Designing a minibinder against a DUF4031 protein

The target was a DUF4031 domain-containing protein from Burkholderiaceae. Its binding site spanned helices, strands and loops, mixing nonpolar side chains with histidines, lysines and arginines.

Target sequence: MTVYVDDMYLYPLGEFKTPSGRVMKMSHMVADTREELLAMAKAIGVAKKYLQKSGRHTEHFDICKSYRDKAIKAGAVAITMRQCSAMCVRRRETGSLGVPDETFAERAEGNRAPIDVHQTNPQPDGGSN

The starting design was a minibinder of 63 residues in three helices.

Starting sequence: MSEREERREERRREAEALREQVRRVIREMRGEASPREILDTVEVIYDMFDFDGLLKLLRAAAQ

Folding the sequences together gives this model.
């Protein structure tokens, strides 16, 4: 149904140095079902053996930024790390990731590169005086 | 720096980043969420950030 990729790559937590000294920026990829998750992994060229936490509420792939871009082009939905963790908690409780919680999107994006400065409310009306 | 020393330094850096992320999430949830909700969220965060598995993946990709 829907595949999600989080924004871990934007934070120091998502930066991993390879033995060659190259820095890889990594994110999580999750889906409501294993079938959807494996189908996306195959579509973007990620081997099934890298599936993490198979059968658990945190089942995911770790993907680099270039594979994250491919997943989005293939229809994956971008979310924040906080949205991802909340959805995994929901899956533990209900069996489904549910929809991303919008309150976690604005908080994280307001402090990160993808959100520009004009996402605030329009000018508040000063007519109270 | 040897390969082993580089791996240890990278593990320390990732562990510090993870602790900082967890502290931030706990600060955001205190006073609004139950202790159980906070613990469930922290468990998910640690489960998703399996440094050993991710480092093995990155080493395989570098070969």
């Amino acid at each position: 149904m829907t595949v999600y990729v989080d924004d871990m790559y934007l934070y120091p937590l998502g930066e991993f140095k390879t033995p060659s000294g190259r820095v890889m920026k990594m994110s999580h990829m999750v889906a409501d079902t294993r079938e959807e998750l494996l189908a996306m992994a195959k579509a973007i060229g990620v081997a099934k053996k890298y599936l993490q936490k198979s059968g658990r509420h945190t089942e995911h792939f770790d993907i680099c930024k270039s594979y994250r871009d491919k997943a989005i082009k293939a229809g994956a939905v971008a979310i924040t790390m906080r949205q991802c963790s909340a959805m995994c908690v929901r899956r533990r409780e209900t069996g489904s990731l549910g929809v991303p919680d919008e309150t976690f999107a604005e908080r994280a994006e307001g402090n990160r590169a993808p959100i520009d400065v004009h996402q605030t409310n329009p000018q508040p009306d000063g007519g109270s005086n | 720096m040897s390969e082993r020393e580089e791996r240890r330094e990278e593990r320390r850096r990732e562990a510090e980043a993870l602790r900082e992320q967890v502290r931030r999430v706990i600060r955001e949830m205190r006073g609004e969420a139950s202790p159980r909700e906070i613990l469930d969220t922290v468990e998910v965060i640690y489960d998703m950030f399996d440094f050993d598995g991710l480092l093995k993946l990155l080493r395989a990709a570098a070969q």

All structures and binding outcomes described here were computed, not measured. Each variant was made from the parent sequence, meaning the best design at that point, and its substitutions were carried forward only if it improved on that parent. Substitutions always refer to the binder.

Variant 1. Glu28Lys was evaluated, and this binder was predicted to bind more weakly than the parent sequence. Glu28, in helix 1, had only grazed the target's Arg107. A positive charge near that arginine may have been unfavorable, but the variant could not be placed reliably on the target, so the cause was uncertain.

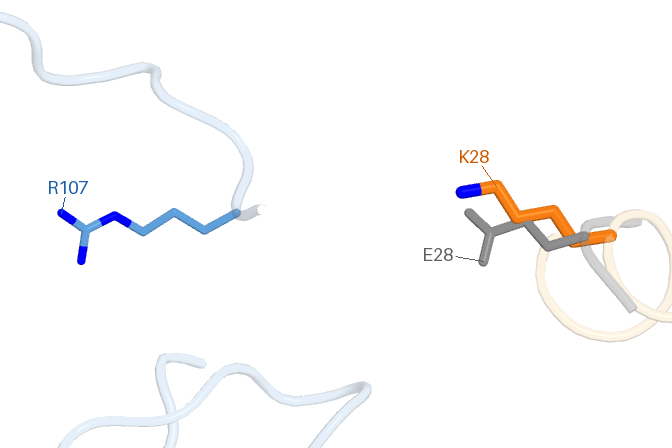
Glu28Lys near target Arg107, with the old side chain in gray, the new one in orange and the target in blue. Dashes in these pictures mark polar contacts in a single prediction; the text follows the consensus of the predictions, so the two can differ.

Variant 2. When Met48Glu was introduced, predicted binding declined sharply. Met48, in helix 2, had nestled against the target's His28, Thr58, His60, Cys84 and Cys88, with a backbone hydrogen bond to His28. No dependable model of the new complex emerged. Burying a charged carboxylate in place of an oily methionine was probably too costly.

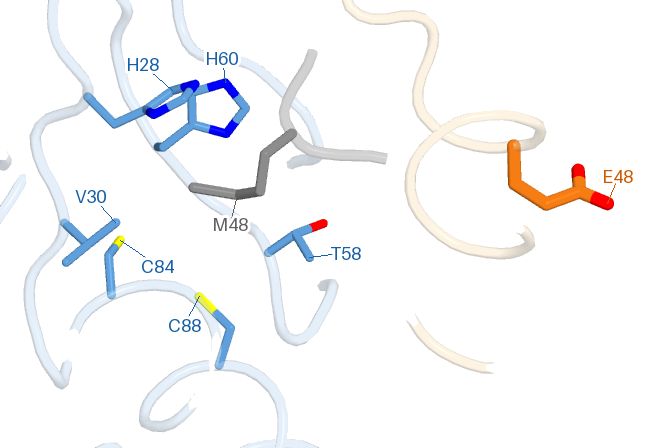
Met48Glu laid onto the earlier design's pose, among target His28, Thr58, His60, Cys84 and Cys88.

Variant 3. The Arg13Lys and Asp47His variant was one to drop, with far worse predicted binding and an unresolved position on the target. Arg13, in helix 1, had hydrogen-bonded to the backbone of target Glu15. Asp47, in helix 2, had formed salt bridges with target Lys53 and Arg56 and a hydrogen bond to Thr58. Removing an acid from that basic patch was a plausible cause, though neither substitution was tested alone.

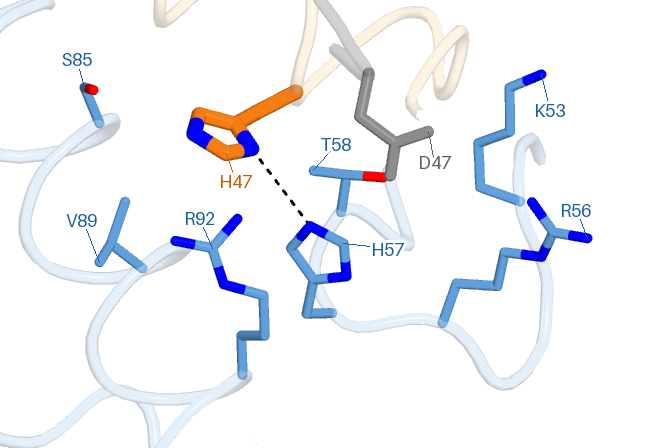
Asp47His with target Lys53, Arg56, His57 and Thr58.

Variant 4. Leu57Ile rendered the binder much stickier toward the target in the prediction, and this became the parent sequence. In helix 3, leucine had rested against target Tyr50 and Asp62, whereas isoleucine kept only Tyr50. Elsewhere, binder Ala17 picked up target Pro12, and binder Asp40 stopped packing against target Arg92. Isoleucine branches closer to the backbone and may have fitted better beside the tyrosine, but the contacts did not explain so large a gain.

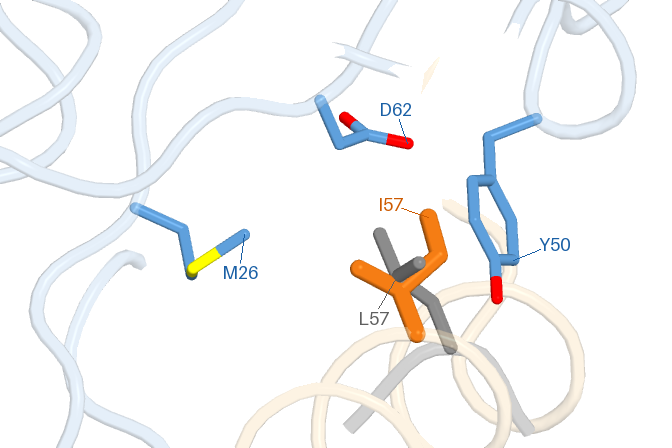
Leu57Ile with target Met26, Tyr50 and Asp62.

Variant 5. Given Ala60Asp, binding was expected to be essentially unaltered. Alanine in helix 3 already touched the target's Tyr50, and aspartate kept that contact while adding a hydrogen bond. The bond may only have repaid the cost of drawing a carboxylate partly out of water. The parent sequence kept its alanine.

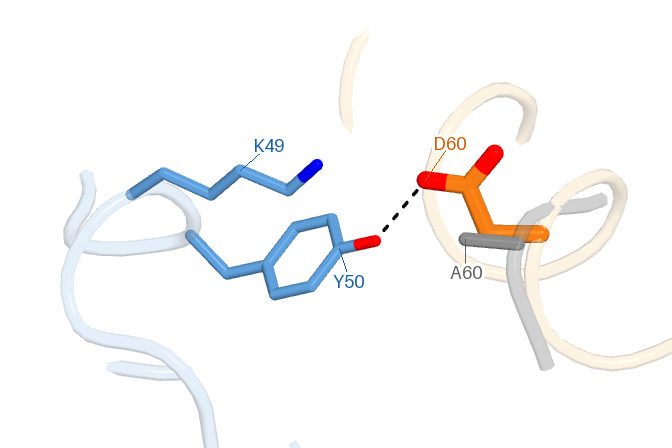
Ala60Asp beside target Lys49 and Tyr50.

Variant 6. The binder was modified through Met48Leu, and its predicted affinity fell steeply. Leucine retained much of methionine's packing, but traded target Cys84 for Ser85 and lost a backbone hydrogen bond to His60. The whole binder shifted: its Phe49 gained target Met8, His28 and Met81, while its Arg13, Ala17 and Met29 lost contacts. Together with the glutamate result, this suggested that the pocket needed methionine's flexible, unbranched shape as well as its nonpolar character.

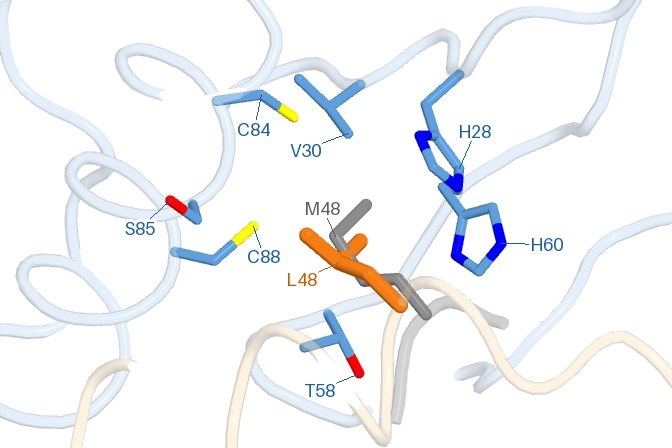
Met48Leu among target His28, Thr58, His60, Cys84, Ser85 and Cys88.

Variant 7. Ala62Glu was evaluated, and this binder was predicted to bind about as strongly as the parent sequence. Alanine, near the end of helix 3, had no lasting contact. Glutamate reached target Thr18 and Ser20 and hydrogen-bonded to both. Binder Glu43 also gained a salt bridge to target Arg56, while binder Arg13 lost its bond to the target's Glu15 backbone. Competition from water may have left the new bonds worth little, and the substitution was not kept.

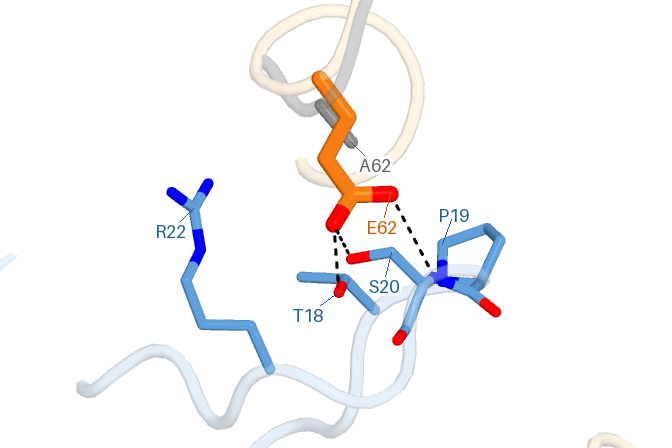
Ala62Glu with target Thr18, Pro19, Ser20 and Arg22.

Variant 8. When Leu18Tyr was introduced, computed binding declined greatly. Leu18, in helix 1, had lain against the target's Leu13, a simple pairing of nonpolar side chains. Tyrosine's larger ring and polar tip may not have fitted there, although the modelled complex was too uncertain to show this.

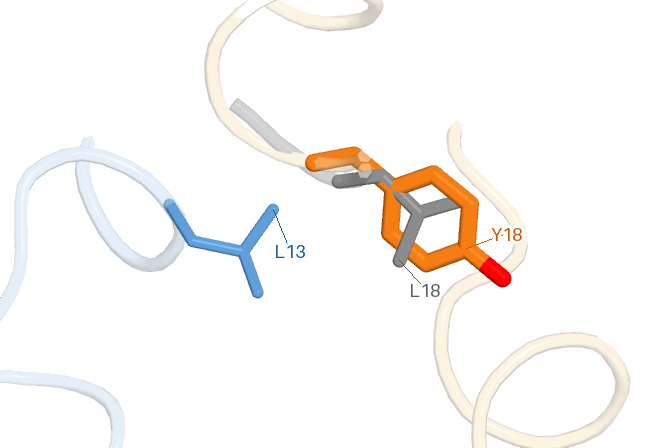
Leu18Tyr beside target Leu13.

Variant 9. The Val44Met variant was discarded, as it was predicted to bind far worse. Val44, in helix 2, had been tucked among the target's Thr58, Ser85, Cys88 and Val89. With methionine, no trustworthy binding arrangement was found. A space that suited compact valine probably had no room for a longer side chain.

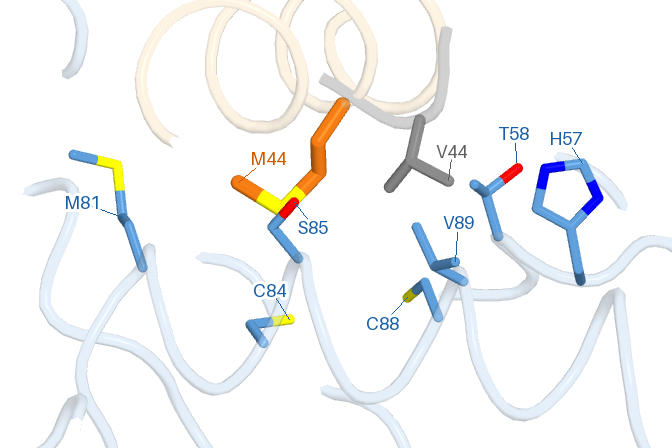
Val44Met among target Thr58, Ser85, Cys88 and Val89.

Variant 10. Thr41His rendered the modelled binder less sticky toward the target. Threonine, in helix 2, had only brushed target Arg82, Ser85 and Val89. Histidine pressed against Ser85 and Ala86, and binder Glu28 gained a salt bridge to target Arg82. These added contacts did not account for the decline, though the polar ring may have been awkward to accommodate against the target's helix.

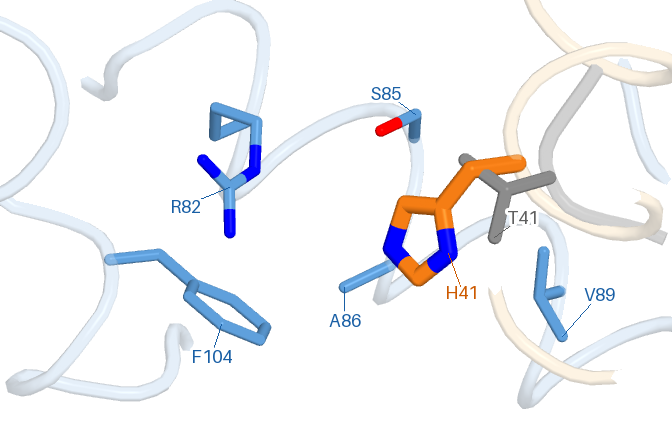
Thr41His with target Arg82, Ser85, Ala86 and Val89.

Variant 11. Given Glu10Pro and Ala17Ser, binding was expected to be greatly diminished, and the binder's placement became unclear. In helix 1, Glu10 had touched target Lys17 and hydrogen-bonded to its backbone, while Ala17 had sat against target Pro12 and Leu13. Proline tends to disrupt helices, and serine would bring a hydroxyl to a nonpolar patch. Either or both could have been responsible.

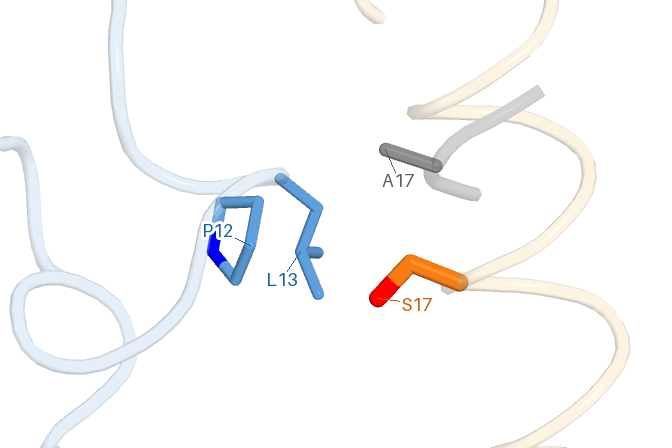
Ala17Ser beside target Pro12 and Leu13.

Variant 12. The binder was altered through Ile57Lys, and its computed affinity fell a long way. Isoleucine had leaned on the target's Tyr50, and the lysine variant gave no reliable structure for comparison. With leucine also well behind isoleucine, this helix 3 position seemed to favor a nonpolar side chain of a particular shape.

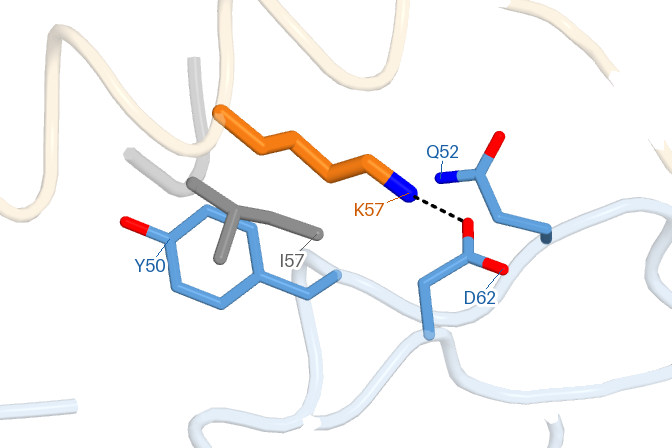
Ile57Lys with target Tyr50, Gln52 and Asp62.

Variant 13. Arg30Phe was evaluated, and this binder was predicted to bind much more weakly than the parent sequence. Arg30 lay in the loop after helix 1 without any persistent hold on the target, and the variant could not be positioned with confidence. Contacts therefore offered no explanation. An effect on the binder's own fold was one possibility.

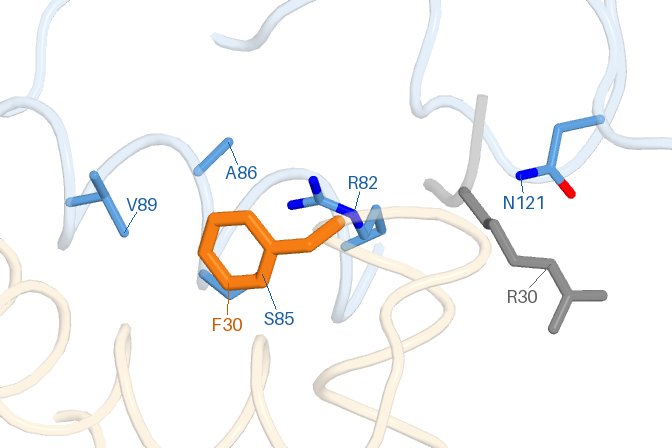
Arg30Phe laid onto the earlier design's pose, with target Arg82, Ser85, Ala86, Val89 and Asn121.

Variant 14. When Gln21Tyr and Leu54Thr were introduced, predicted binding improved, and both entered the parent sequence. In helix 1, Gln21 had touched only target Leu13, whereas tyrosine also reached Tyr11 and Met81. In helix 3, Thr54 kept leucine's contacts with target Phe16 and Met26, and hydrogen-bonded to Asp62 where leucine had merely rested on it. Binder Asp40 again packed against target Arg92, while binder Arg13 and Met29 lost their contacts with target Glu15 and Arg82, respectively. Broader aromatic packing, a polar partner for the aspartate, or both may have helped.

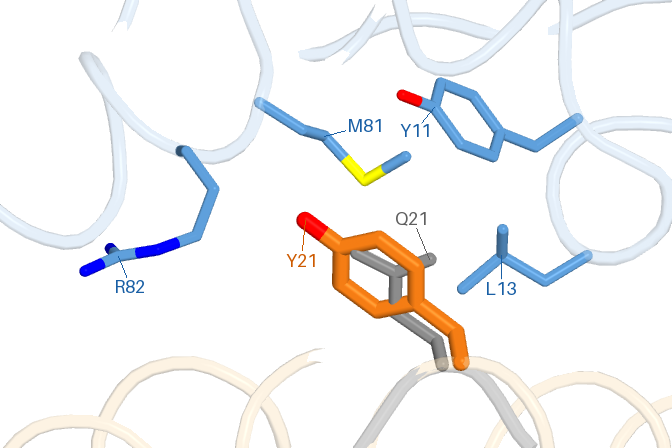
Gln21Tyr with target Tyr11, Leu13, Met81 and Arg82.

Variant 15. The Ala17Ile variant was dropped for worse predicted binding. Isoleucine met the same target residues as alanine, Pro12 and Leu13, but packing was lost between binder Tyr21 and target Tyr11, and between binder Asp40 and target Arg92. The extra bulk may have propped helix 1 away from the surface.

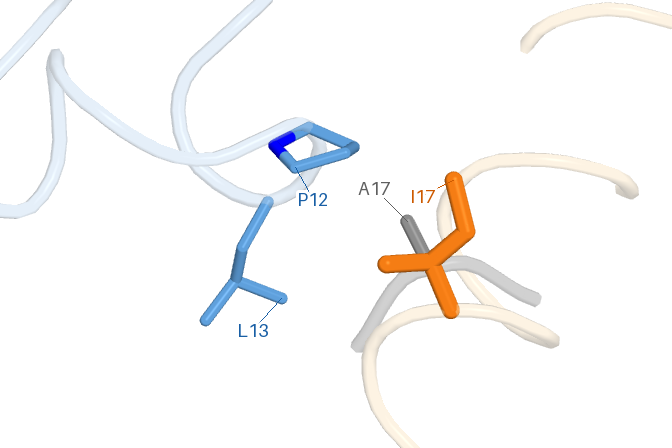
Ala17Ile beside target Pro12 and Leu13.

Variant 16. Val44Ala with Phe49Asn left the binder about as sticky as before in the prediction, and neither was kept. Alanine gave up valine's close packing and only skimmed target His57, Thr58 and Val89. In the loop after helix 2, Asn49 exchanged phenylalanine's contact with target Leu13 for a hydrogen bond to His28. Binder Asp50 gained a salt bridge to target Lys53, while binder Tyr21 and Asp40 lost packing against target Tyr11 and Arg92, respectively. The polar gains may have balanced the lost packing.

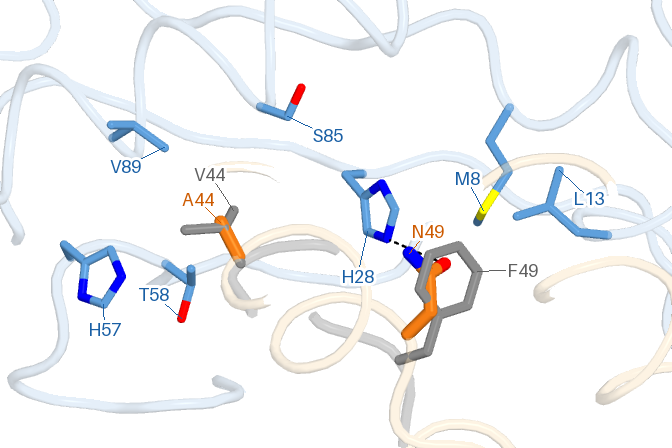
Val44Ala and Phe49Asn with target Leu13, His28, His57, Thr58 and Val89.

Variant 17. Given Arg13Glu, binding was expected to be diminished. In this parent sequence, Arg13 sat close to the target's Lys17, another positive charge, so an acid might have seemed a better match. Yet glutamate formed no stable contact with the target, and the contacts left the loss unexplained.

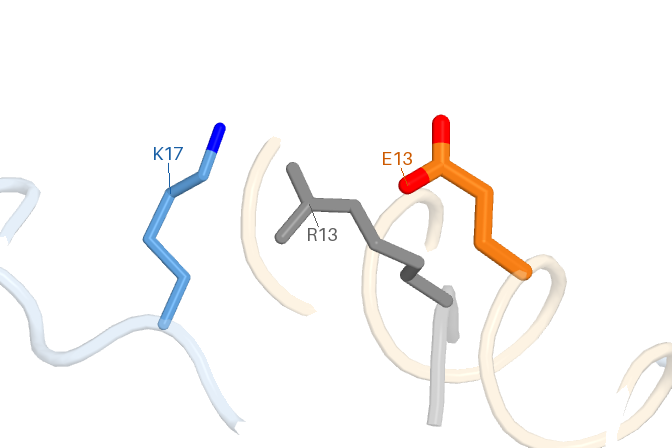
Arg13Glu near target Lys17.

Variant 18. The binder was modified through Ala62Glu, now alongside Tyr21 and Thr54, and its predicted affinity held about steady. Where alanine had no lasting contact, glutamate again hydrogen-bonded to target Thr18 and Ser20, and binder Arg59 came to rest on target Pro19. Polar bonds at this end of helix 3 again seemed to add little, so alanine stayed.

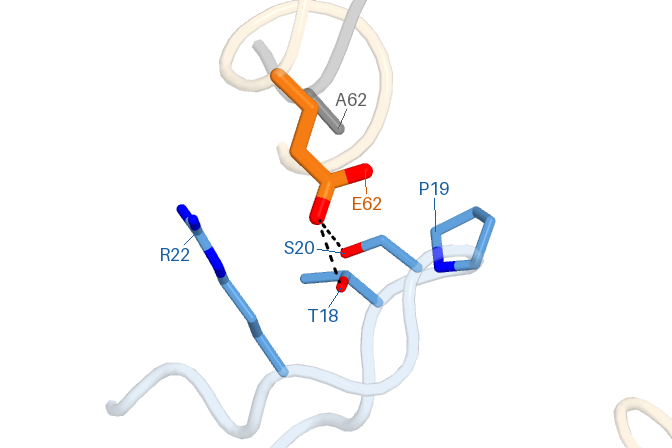
Ala62Glu beside target Thr18, Pro19, Ser20 and Arg22.

Variant 19. Ala60Asp was evaluated in the current parent sequence, and this binder was predicted to bind more strongly, so it was kept. As before, aspartate preserved alanine's contact with target Tyr50 and added a hydrogen bond. This time binder Arg13 also regained its bond to the target's Glu15 backbone, while binder Asp40 lost packing against target Arg92. The substitution had been neutral before Tyr21 and Thr54 were present, so its value apparently depended on the surrounding sequence.

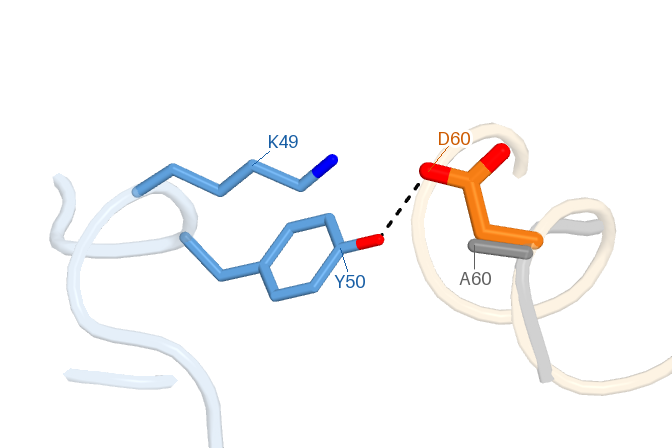
Ala60Asp with target Lys49 and Tyr50.

The best design overall was variant 19, carrying Gln21Tyr, Leu54Thr, Leu57Ile and Ala60Asp. It was predicted to bind far better than the starting design, with a confidently modelled interface.

Final sequence: MSEREERREERRREAEALREYVRRVIREMRGEASPREILDTVEVIYDMFDFDGTLKILRDAAQ

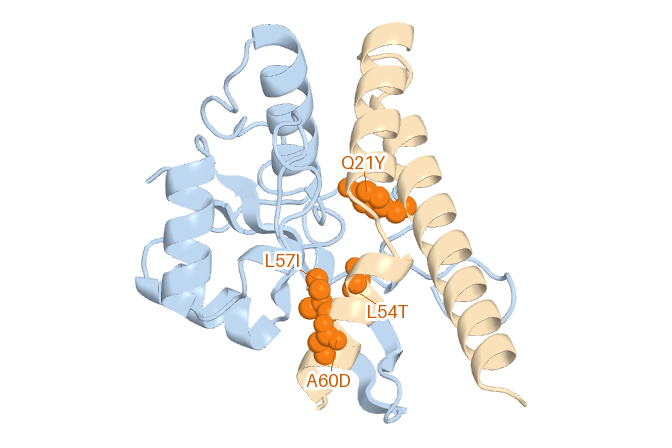
The final complex, with the target in pale blue, the binder in pale orange and side chains that differ from the start as orange spheres.

In binder helix 2, the predictions favored methionine at 48, in the target pocket lined by His28, Thr58, His60, Cys84 and Cys88. Nearby they favored a compact residue at 44, where alanine was tolerated in combination with Phe49Asn. Acids met the target's basic residues, with binder Asp47 pairing with Lys53 and binder Asp40 and Glu43 with Arg92, although none was tested alone.

In helix 1, the favored arrangement gathered a small Ala17, an aliphatic Leu18 and an aromatic Tyr21 around target Leu13. In helix 3, it set Ile57 and a hydrogen-bonding Asp60 against target Tyr50, while binder Thr54 and Leu58 covered target Phe16 and Met26. Tyr21 and Thr54 were supported only as a pair, and Asp60 helped only in their company.

The predictions disfavored bulkier residues at binder positions 17, 18, 41 and 44, glutamate or even leucine at 48, lysine at 57, phenylalanine at 30, and charge reversals at 13 and 28. Extra hydrogen bonds from position 62 brought no gain. On the whole, they favored side chains of the right size and shape over simply adding contacts.